The target is GvpU, a gas vesicle accessory protein from Acetobacter, and the sequence used here may be just one domain of it.

Target sequence: MPEDKVFNNDEDFFLQNIVKLSNKFGVGFDITLLVSGVMVSGTLISGRDYYEGQGDVFLKLSKQEDSIEKTLGEFWKGFSAIYDAEENENITLEDVPAPAYIHLSNAQIVSGITITPQPPIAFWRGKISSVDGFFIGRVSPGAG

The binder is a 63-residue minibinder with this starting sequence: MSLKLTSKIIKLALKIKKDQLEDPEFINSVSPSTIEHLKYRIKVFTKILKKIEEKIKEEEEAQ

The two are predicted to dock like this:
Amino acid sequence: MPEDKVFNNDEDFFLQNIVKLSNKFGVGFDITLLVSGVMVSGTLISGRDYYEGQGDVFLKLSKQEDSIEKTLGEFWKGFSAIYDAEENENITLEDVPAPAYIHLSNAQIVSGITITPQPPIAFWRGKISSVDGFFIGRVSPGAG
Amino acid sequence: MSLKLTSKIIKLALKIKKDQLEDPEFINSVSPSTIEHLKYRIKVFTKILKKIEEKIKEEEEAQ
Repeated sequence: MPEDKVFNNDEDFFLQNIVKLSNKFGVGFDITLLVSGVMVSGTLISGRDYYEGQGDVFLKLSKQEDSIEKTLGEFWKGFSAIYDAEENENITLEDVPAPAYIHLSNAQIVSGITITPQPPIAFWRGKISSVDGFFIGRVSPGAG
Repeated sequence: MSLKLTSKIIKLALKIKKDQLEDPEFINSVSPSTIEHLKYRIKVFTKILKKIEEKIKEEEEAQ
């Protein structure tokens, strides 16, 4: 099926490189993604910061040493090591593995004039291949 | 990517991370292990920046 090769990479090349920058250097900015007909607005963060941050949310919910929340927190934080390769000083940006996921902090869903939830979702994760478009900046209430 | 652009990106990354260490709201929102990793990333990026700046200077002197 030679024509099926055209469908192997439906990812925005420039967005992939923005995510590579974020994963390698931990830089970020406000961004809005078009995903499945809605906009997801938030702050671009690295994959490491996602796992560390979500893990810290769980740890803060822990009320005792053996709680499920402490276990979940440690589990999430352990996955941050996936991004150790990106931080290797001997790897150039061009050599960073092509990312499959994009991560946001303080995410909100924008549908029409509605922006939810309040407070925002602390940490959000999505597939880059599911992003149909994006723009830099955050949609805010009353910005009209 | 050019060495000059790379150095600018690393400088930006360093500013962001150092600002996080100076932000009480951020520091109170994360675990100690997150803070220790943040300090480690600053140390690593500082070393990388120094190496890149040395290479840029060498390339300019070779021209």

The site on the target is mostly helical. It includes a largely hydrophobic stretch from Leu21 to Gly28, a more charged one from Arg48 to Lys60, and scattered residues between Lys77 and Glu94.

Every structure and outcome below is a computed prediction, untested in the lab. Each trial alters the baseline, the best design so far. At first that is the starting design, which cannot be placed on the target with confidence.

What happens with phenylalanine in place of Ile9? This isoleucine, in the binder's first helix, has no reliable contacts yet.

Result: The replacement is predicted to be neutral, and the baseline stays. Phe9 lies against the target's Leu21 and Phe25, a reasonable setting for an aromatic ring, but that brings no computed advantage.

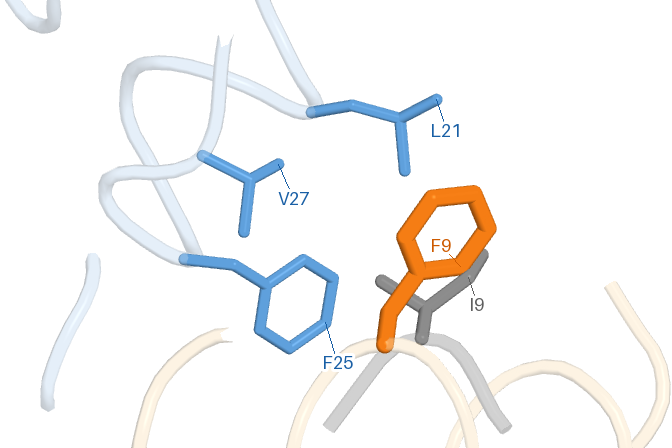
Phenylalanine (orange) in place of Ile9 (gray), with the target's Leu21, Phe25 and Val27 in blue. Only one of the repeated predictions is pictured each time, with dashes for its possible hydrogen bonds; the description keeps to bonds found in a majority of the models.

How does lysine do in place of Ser31? The serine sits in a binder loop, with no known partner.

Result: Computed binding goes down. The binder's position remains uncertain, so no contact explains the loss.

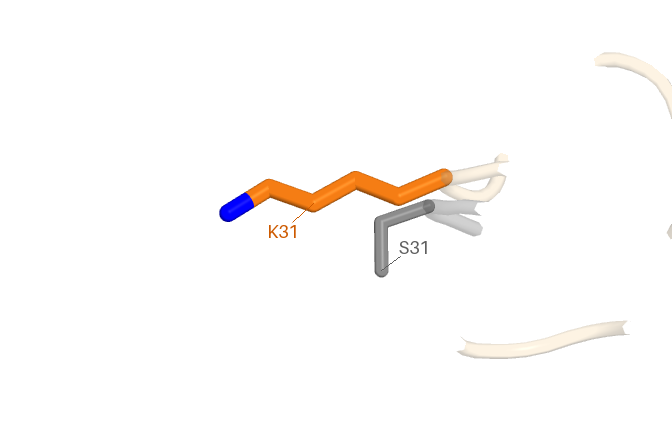
Lysine in place of Ser31, with the old binder overlaid on the new pose and no target residue in range.

What about tyrosine in place of Phe45? This adds a hydroxyl to a ring in the binder's third helix whose contacts are still undefined.

Result: Predicted binding is about the same, and the baseline stands. There is still no trustworthy pose to interpret.

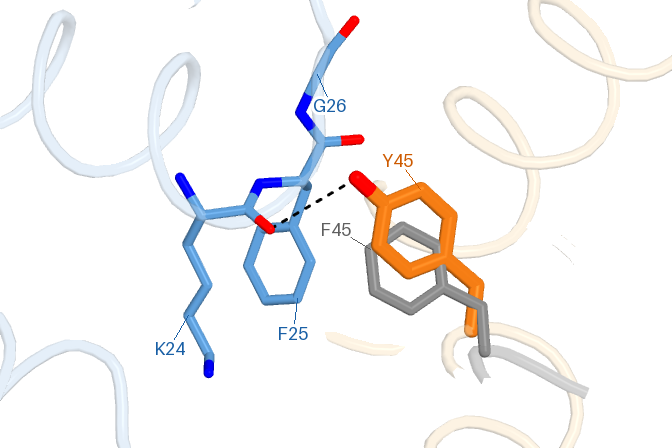
Tyrosine in place of Phe45, with the target's Lys24, Phe25 and Gly26.

What comes of glutamate in place of Lys17 and leucine in place of Lys51? These lysines, in the binder's first and third helices, have no established contacts.

Result: The pair is a predicted loss. It makes the binder less positive, but without a settled pose neither replacement can be singled out.

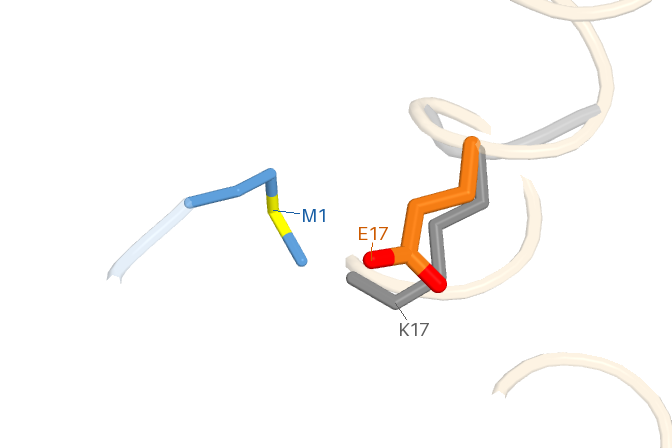
Glutamate in place of Lys17, with the old binder overlaid on the new pose and the target's Met1 drawn.

How does the binder fare with tyrosine in place of both Leu12 and Lys51? Neither helical residue has a dependable partner so far.

Result: This design is expected to be a weaker binder. Its placement is unresolved too, leaving the cause open.

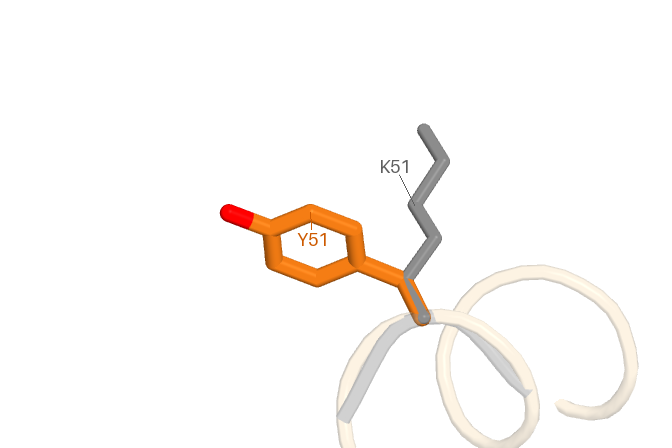
Tyrosine in place of Lys51, with the old binder overlaid on the new pose and no target residue nearby.

What follows from alanine in place of Ser29 and glutamine in place of Ile48? They belong to the binder's second and third helices, again without defined contacts.

Result: There is a large predicted gain, and this becomes the baseline. The binder now has a readable pose, yet Ala29 only grazes the target's Asp56, and Gln48 its Glu89. Such light contacts hardly explain the gain. Alanine may steady its helix, and glutamine may suit acidic surroundings better than isoleucine, but the two effects cannot be separated.

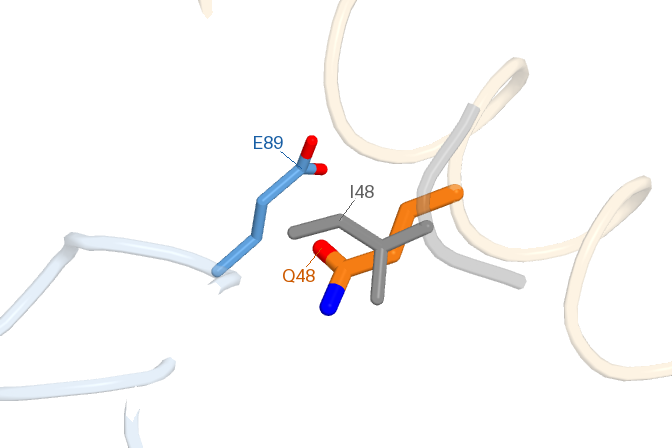
Glutamine in place of Ile48, with the target's Glu89.

What does arginine do in place of Lys17? The lysine just brushes the target's Phe25 and Gly26.

Result: Computed binding goes up, and Arg17 joins the baseline. It forms a salt bridge with the target's Asp49. Both side chains are positive, so the difference probably lies in arginine's longer reach and its flat guanidinium group, which pairs well with a carboxylate.

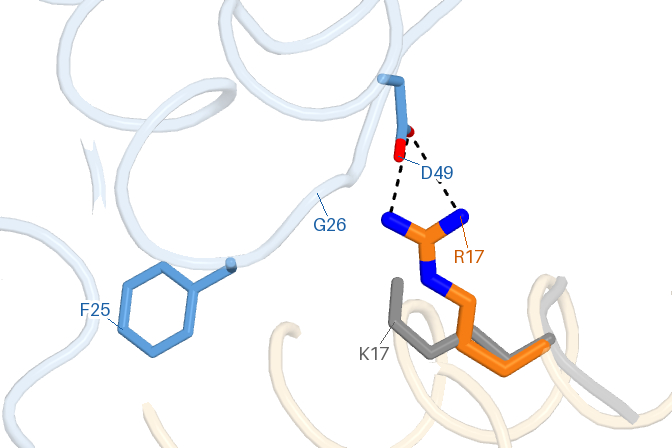
Arginine in place of Lys17, with the target's Phe25, Gly26 and Asp49.

What about serine in place of Met1 and leucine in place of Ile9? Met1, at the binder's tip, lightly touches the target's Phe25 and Leu93, while Ile9 rests on its Leu21 and Phe25.

Result: The design is predicted to bind much worse. Leu9 keeps the same partners, but Ser1 has no lasting contact. The binder's Arg41 loses its hydrogen bond to the target's Lys24 backbone, while Arg17 gains one to the target's Gly26 backbone. A poorer hydrophobic fit at either position could be responsible.

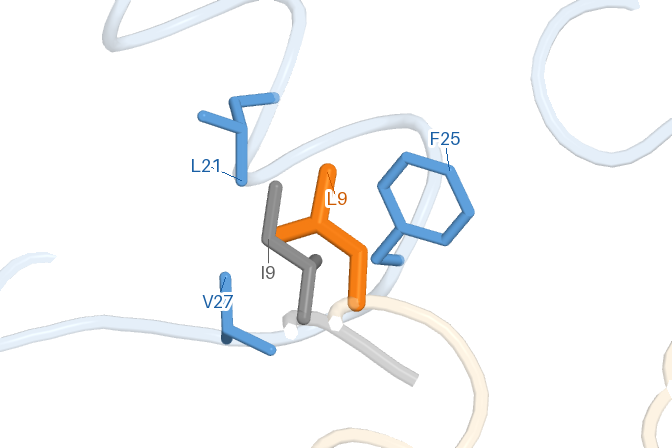
Leucine in place of Ile9, with the target's Leu21, Phe25 and Val27.

How do proline in place of Arg17 and methionine in place of Ala29 work out? Arg17 pairs with the target's Asp49, and Ala29 skims its Asp56 and Lys60.

Result: Computed binding goes down sharply. Pro17 holds no contact, and Met29 engages no more than alanine did. The binder's Arg41 shifts from the target's Lys24 to its Ser46 and Asp49. Proline is the likelier culprit, since it removes a salt bridge and tends to disrupt helices, though it is not tested alone.

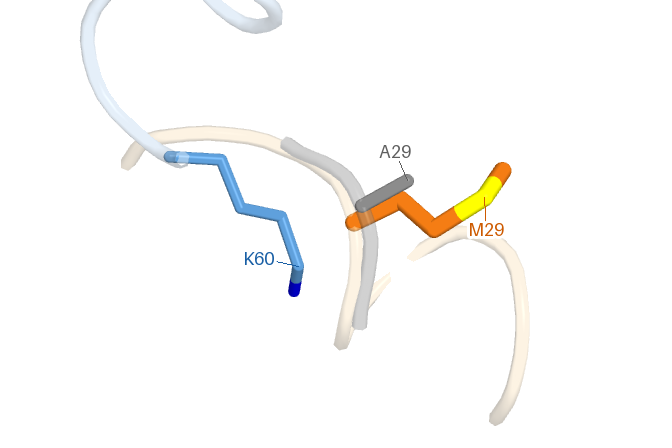
Methionine in place of Ala29, with the target's Lys60.

What happens with tyrosine in place of Ile16 and aspartate in place of His37? Ile16 sits against the target's Val27. His37, in the third helix, leans on the target's Arg48 and hydrogen bonds to it.

Result: Together they are predicted to be deleterious. Tyr16 only glances off the target's Gly26, and the binder's Leu12 also leaves Val27. Asp37 ends up near the target's Glu52, where like charges repel, and the binder's Arg41 is again rearranged. Lost packing and repulsion may both contribute.

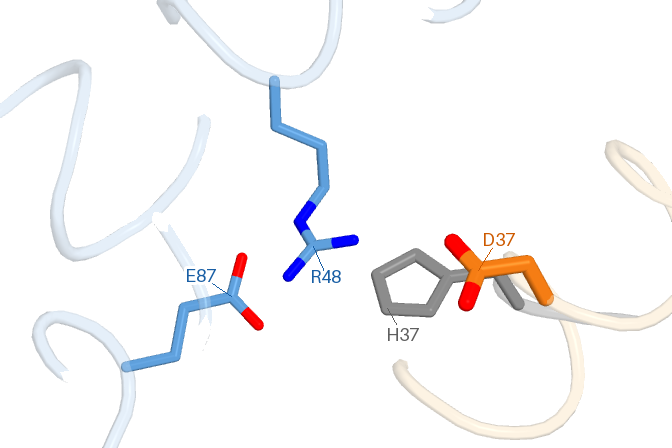
Aspartate in place of His37, with the target's Arg48 and Glu87.

What is the effect of tryptophan in place of Arg17? Here the partner of the target's Asp49 changes on its own.

Result: The predicted loss is large, and the binder can no longer be placed reliably. A bulky, uncharged ring cannot make the salt bridge, which suggests that this pairing helps anchor the binder.

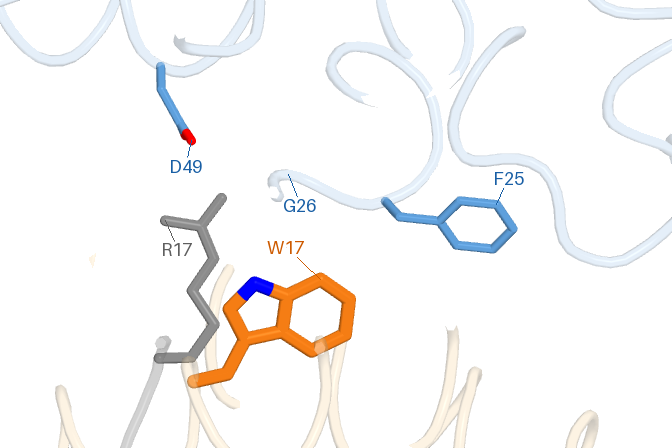
Tryptophan in place of Arg17, with the target's Phe25, Gly26 and Asp49.

How does arginine do in place of Met1? The methionine makes faint contact with the target's Phe25 and Leu93.

Result: This variant is predicted to bind worse. Like serine before it, Arg1 finds no stable partner. The position seems to prefer a hydrophobic side chain, even when its contact is light.

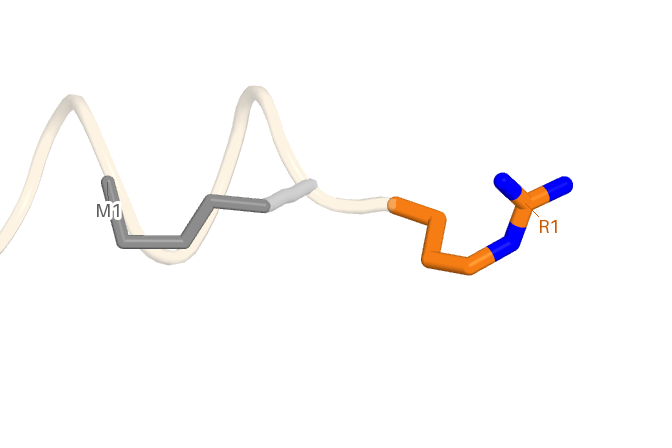
Arginine in place of Met1, with the old binder overlaid on the new pose and no target residue close by.

What comes of serine in place of Ala13 and isoleucine in place of Arg17? Ala13, in the first helix, nestles against the target's Phe25, and Arg17 reaches its Asp49.

Result: The design is expected to be a much weaker binder. Ser13 hydrogen bonds to the target's Phe25 backbone, but Ile17 makes no steady contact, and the binder's Ile16 comes off the target's Val27. The binder's Arg41 leaves the target's Lys24 and Glu87 for Asp49. This fits the other losses at position 17, although the serine may share the blame.

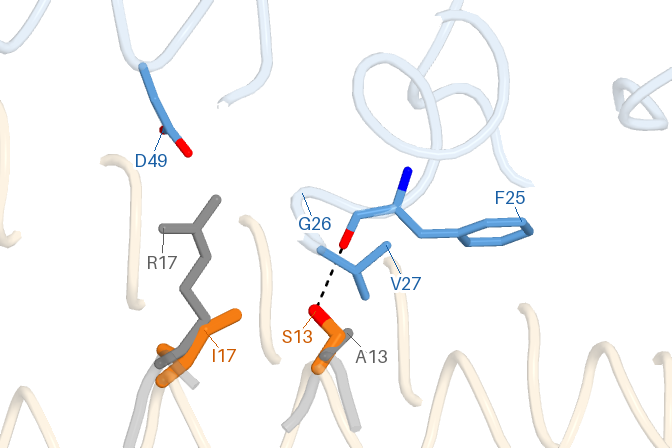
Serine in place of Ala13 and isoleucine in place of Arg17, with the target's Phe25, Gly26, Val27 and Asp49.

What about valine in place of Ile10 and glutamate in place of Arg41? Ile10 presses on the target's Phe25. Arg41, in the third helix, bonds to the target's Lys24 backbone and lies along its Glu87.

Result: This is a large predicted loss, and the pose becomes uncertain. Glutamate cannot donate arginine's hydrogen bond and would put a negative charge beside the target's Glu87, while valine offers less surface for packing. Either could matter.

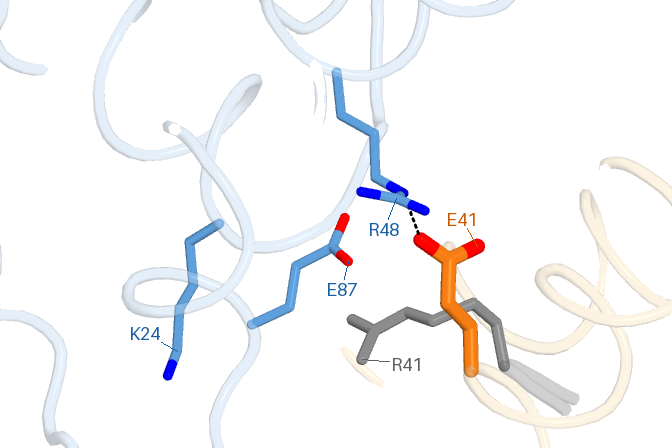
Glutamate in place of Arg41, with the target's Lys24, Arg48 and Glu87.

What happens with threonine in place of Ser31 and arginine in place of His37? Ser31 hydrogen bonds to the target's Asp56 and Lys77, and His37 to its Arg48.

Result: The pair is predicted to be beneficial and is carried into the baseline. Thr31 keeps serine's hydrogen bonds and adds packing against the target's Asp56 and Leu59, probably through its extra methyl group. Arg37 forms a salt bridge with the target's Glu52, though it also lies against the like-charged Arg48. Elsewhere, the binder's Met1, Ile9 and Val30 pick up the target's Leu21, Val27 and Lys60, respectively. Both replacements look useful, but neither is tested alone.

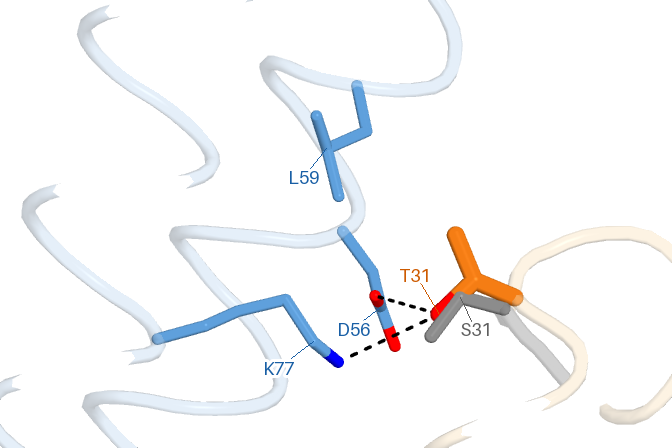
Threonine in place of Ser31, with the target's Asp56, Leu59 and Lys77.

What does tryptophan do in place of Val44? This valine, in the third helix, only just reaches the target's Glu89.

Result: Computed binding goes down steeply. Trp44 does lie against Glu89, but the binder's Thr31 and Ser33 lose their hydrogen bonds to the target's Lys77, and Ile9 loses the target's Val27. The big ring may nudge the whole binder out of position.

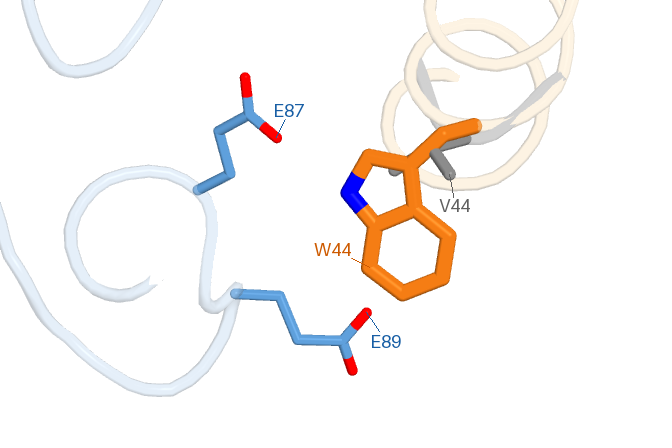
Tryptophan in place of Val44, with the target's Glu87 and Glu89.

How does tryptophan in place of Val44 fare together with phenylalanine in place of Ile9? In the baseline, Val44 grazes the target's Glu89, and Ile9 contacts its Leu21, Phe25 and Val27.

Result: The combination is predicted to bind worse than the baseline, though by less than tryptophan alone. Trp44 now rests on the target's Glu86 and Glu87, bonding to the latter's backbone. Phe9 misses the target's Val27, and Thr31 loses its backbone hydrogen bond to the target's Asp56. Phenylalanine seems to soften the cost of tryptophan, perhaps by seating the binder differently.

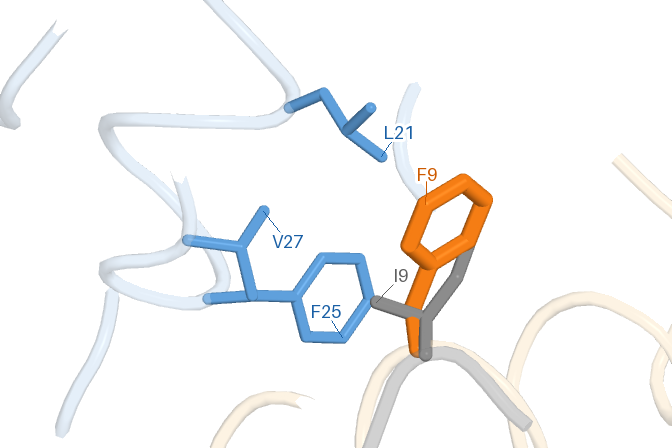
Phenylalanine in place of Ile9, with the target's Leu21, Phe25 and Val27.

What about histidine in place of Tyr40? The tyrosine, in the third helix, has no persistent contact with the target.

Result: Computed binding is essentially unchanged, and the baseline is kept. His40 also stays clear of the target, which probably explains the tolerance.

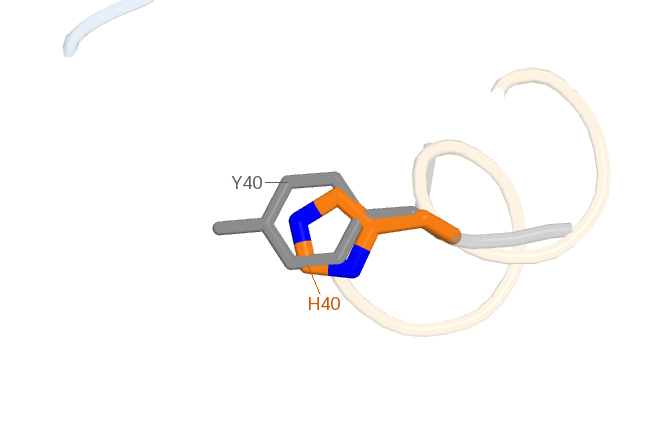
Histidine in place of Tyr40, with no target residue near enough to draw.

The best design overall carries Arg17, Ala29, Thr31, Arg37 and Gln48. It has a confidently modelled interface and is predicted to bind far better than the starting design.

Final sequence: MSLKLTSKIIKLALKIRKDQLEDPEFINAVTPSTIERLKYRIKVFTKQLKKIEEKIKEEEEAQ

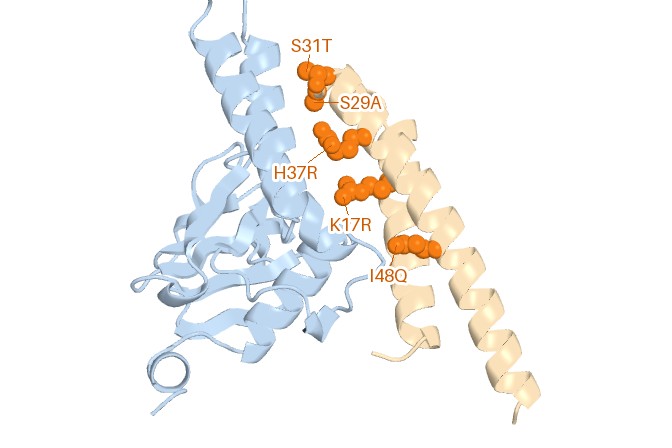
The final complex, with the target in pale blue, the binder in pale orange and the changed side chains as orange spheres.

So what does GvpU want from a binder? The predictions favor hydrophobic cover for the target's Leu21, Phe25 and Val27, supplied here by the binder's Met1, Ile9, Ile10, Leu12, Ile16 and Phe45. Around that patch they favor long, positive side chains: the binder's Arg17, Arg37, Arg41 and Lys51 pair with the target's Asp49, Glu52, Glu87 and Glu89, respectively. The evidence is clearest for Arg17, which is compared on its own with both lysine and tryptophan.

The modelled interface also relies on small hydroxyl side chains. The binder's Thr31, Ser33 and Thr34 hydrogen bond within the cluster formed by the target's Glu52, Asp56 and Lys77, while the backbone at binder positions 28 and 30 holds the target's Lys60. Ala29 and Gln48 are worth keeping as a pair, although their contacts leave their predicted benefit unexplained.

The predictions argue against giving up the binder's Arg17, putting a polar residue at position 1, or adding tryptophan's bulk at position 44. With less certainty, since these changes come in pairs, they also disfavor acidic side chains at binder positions 37 and 41, where the target presents glutamates of its own.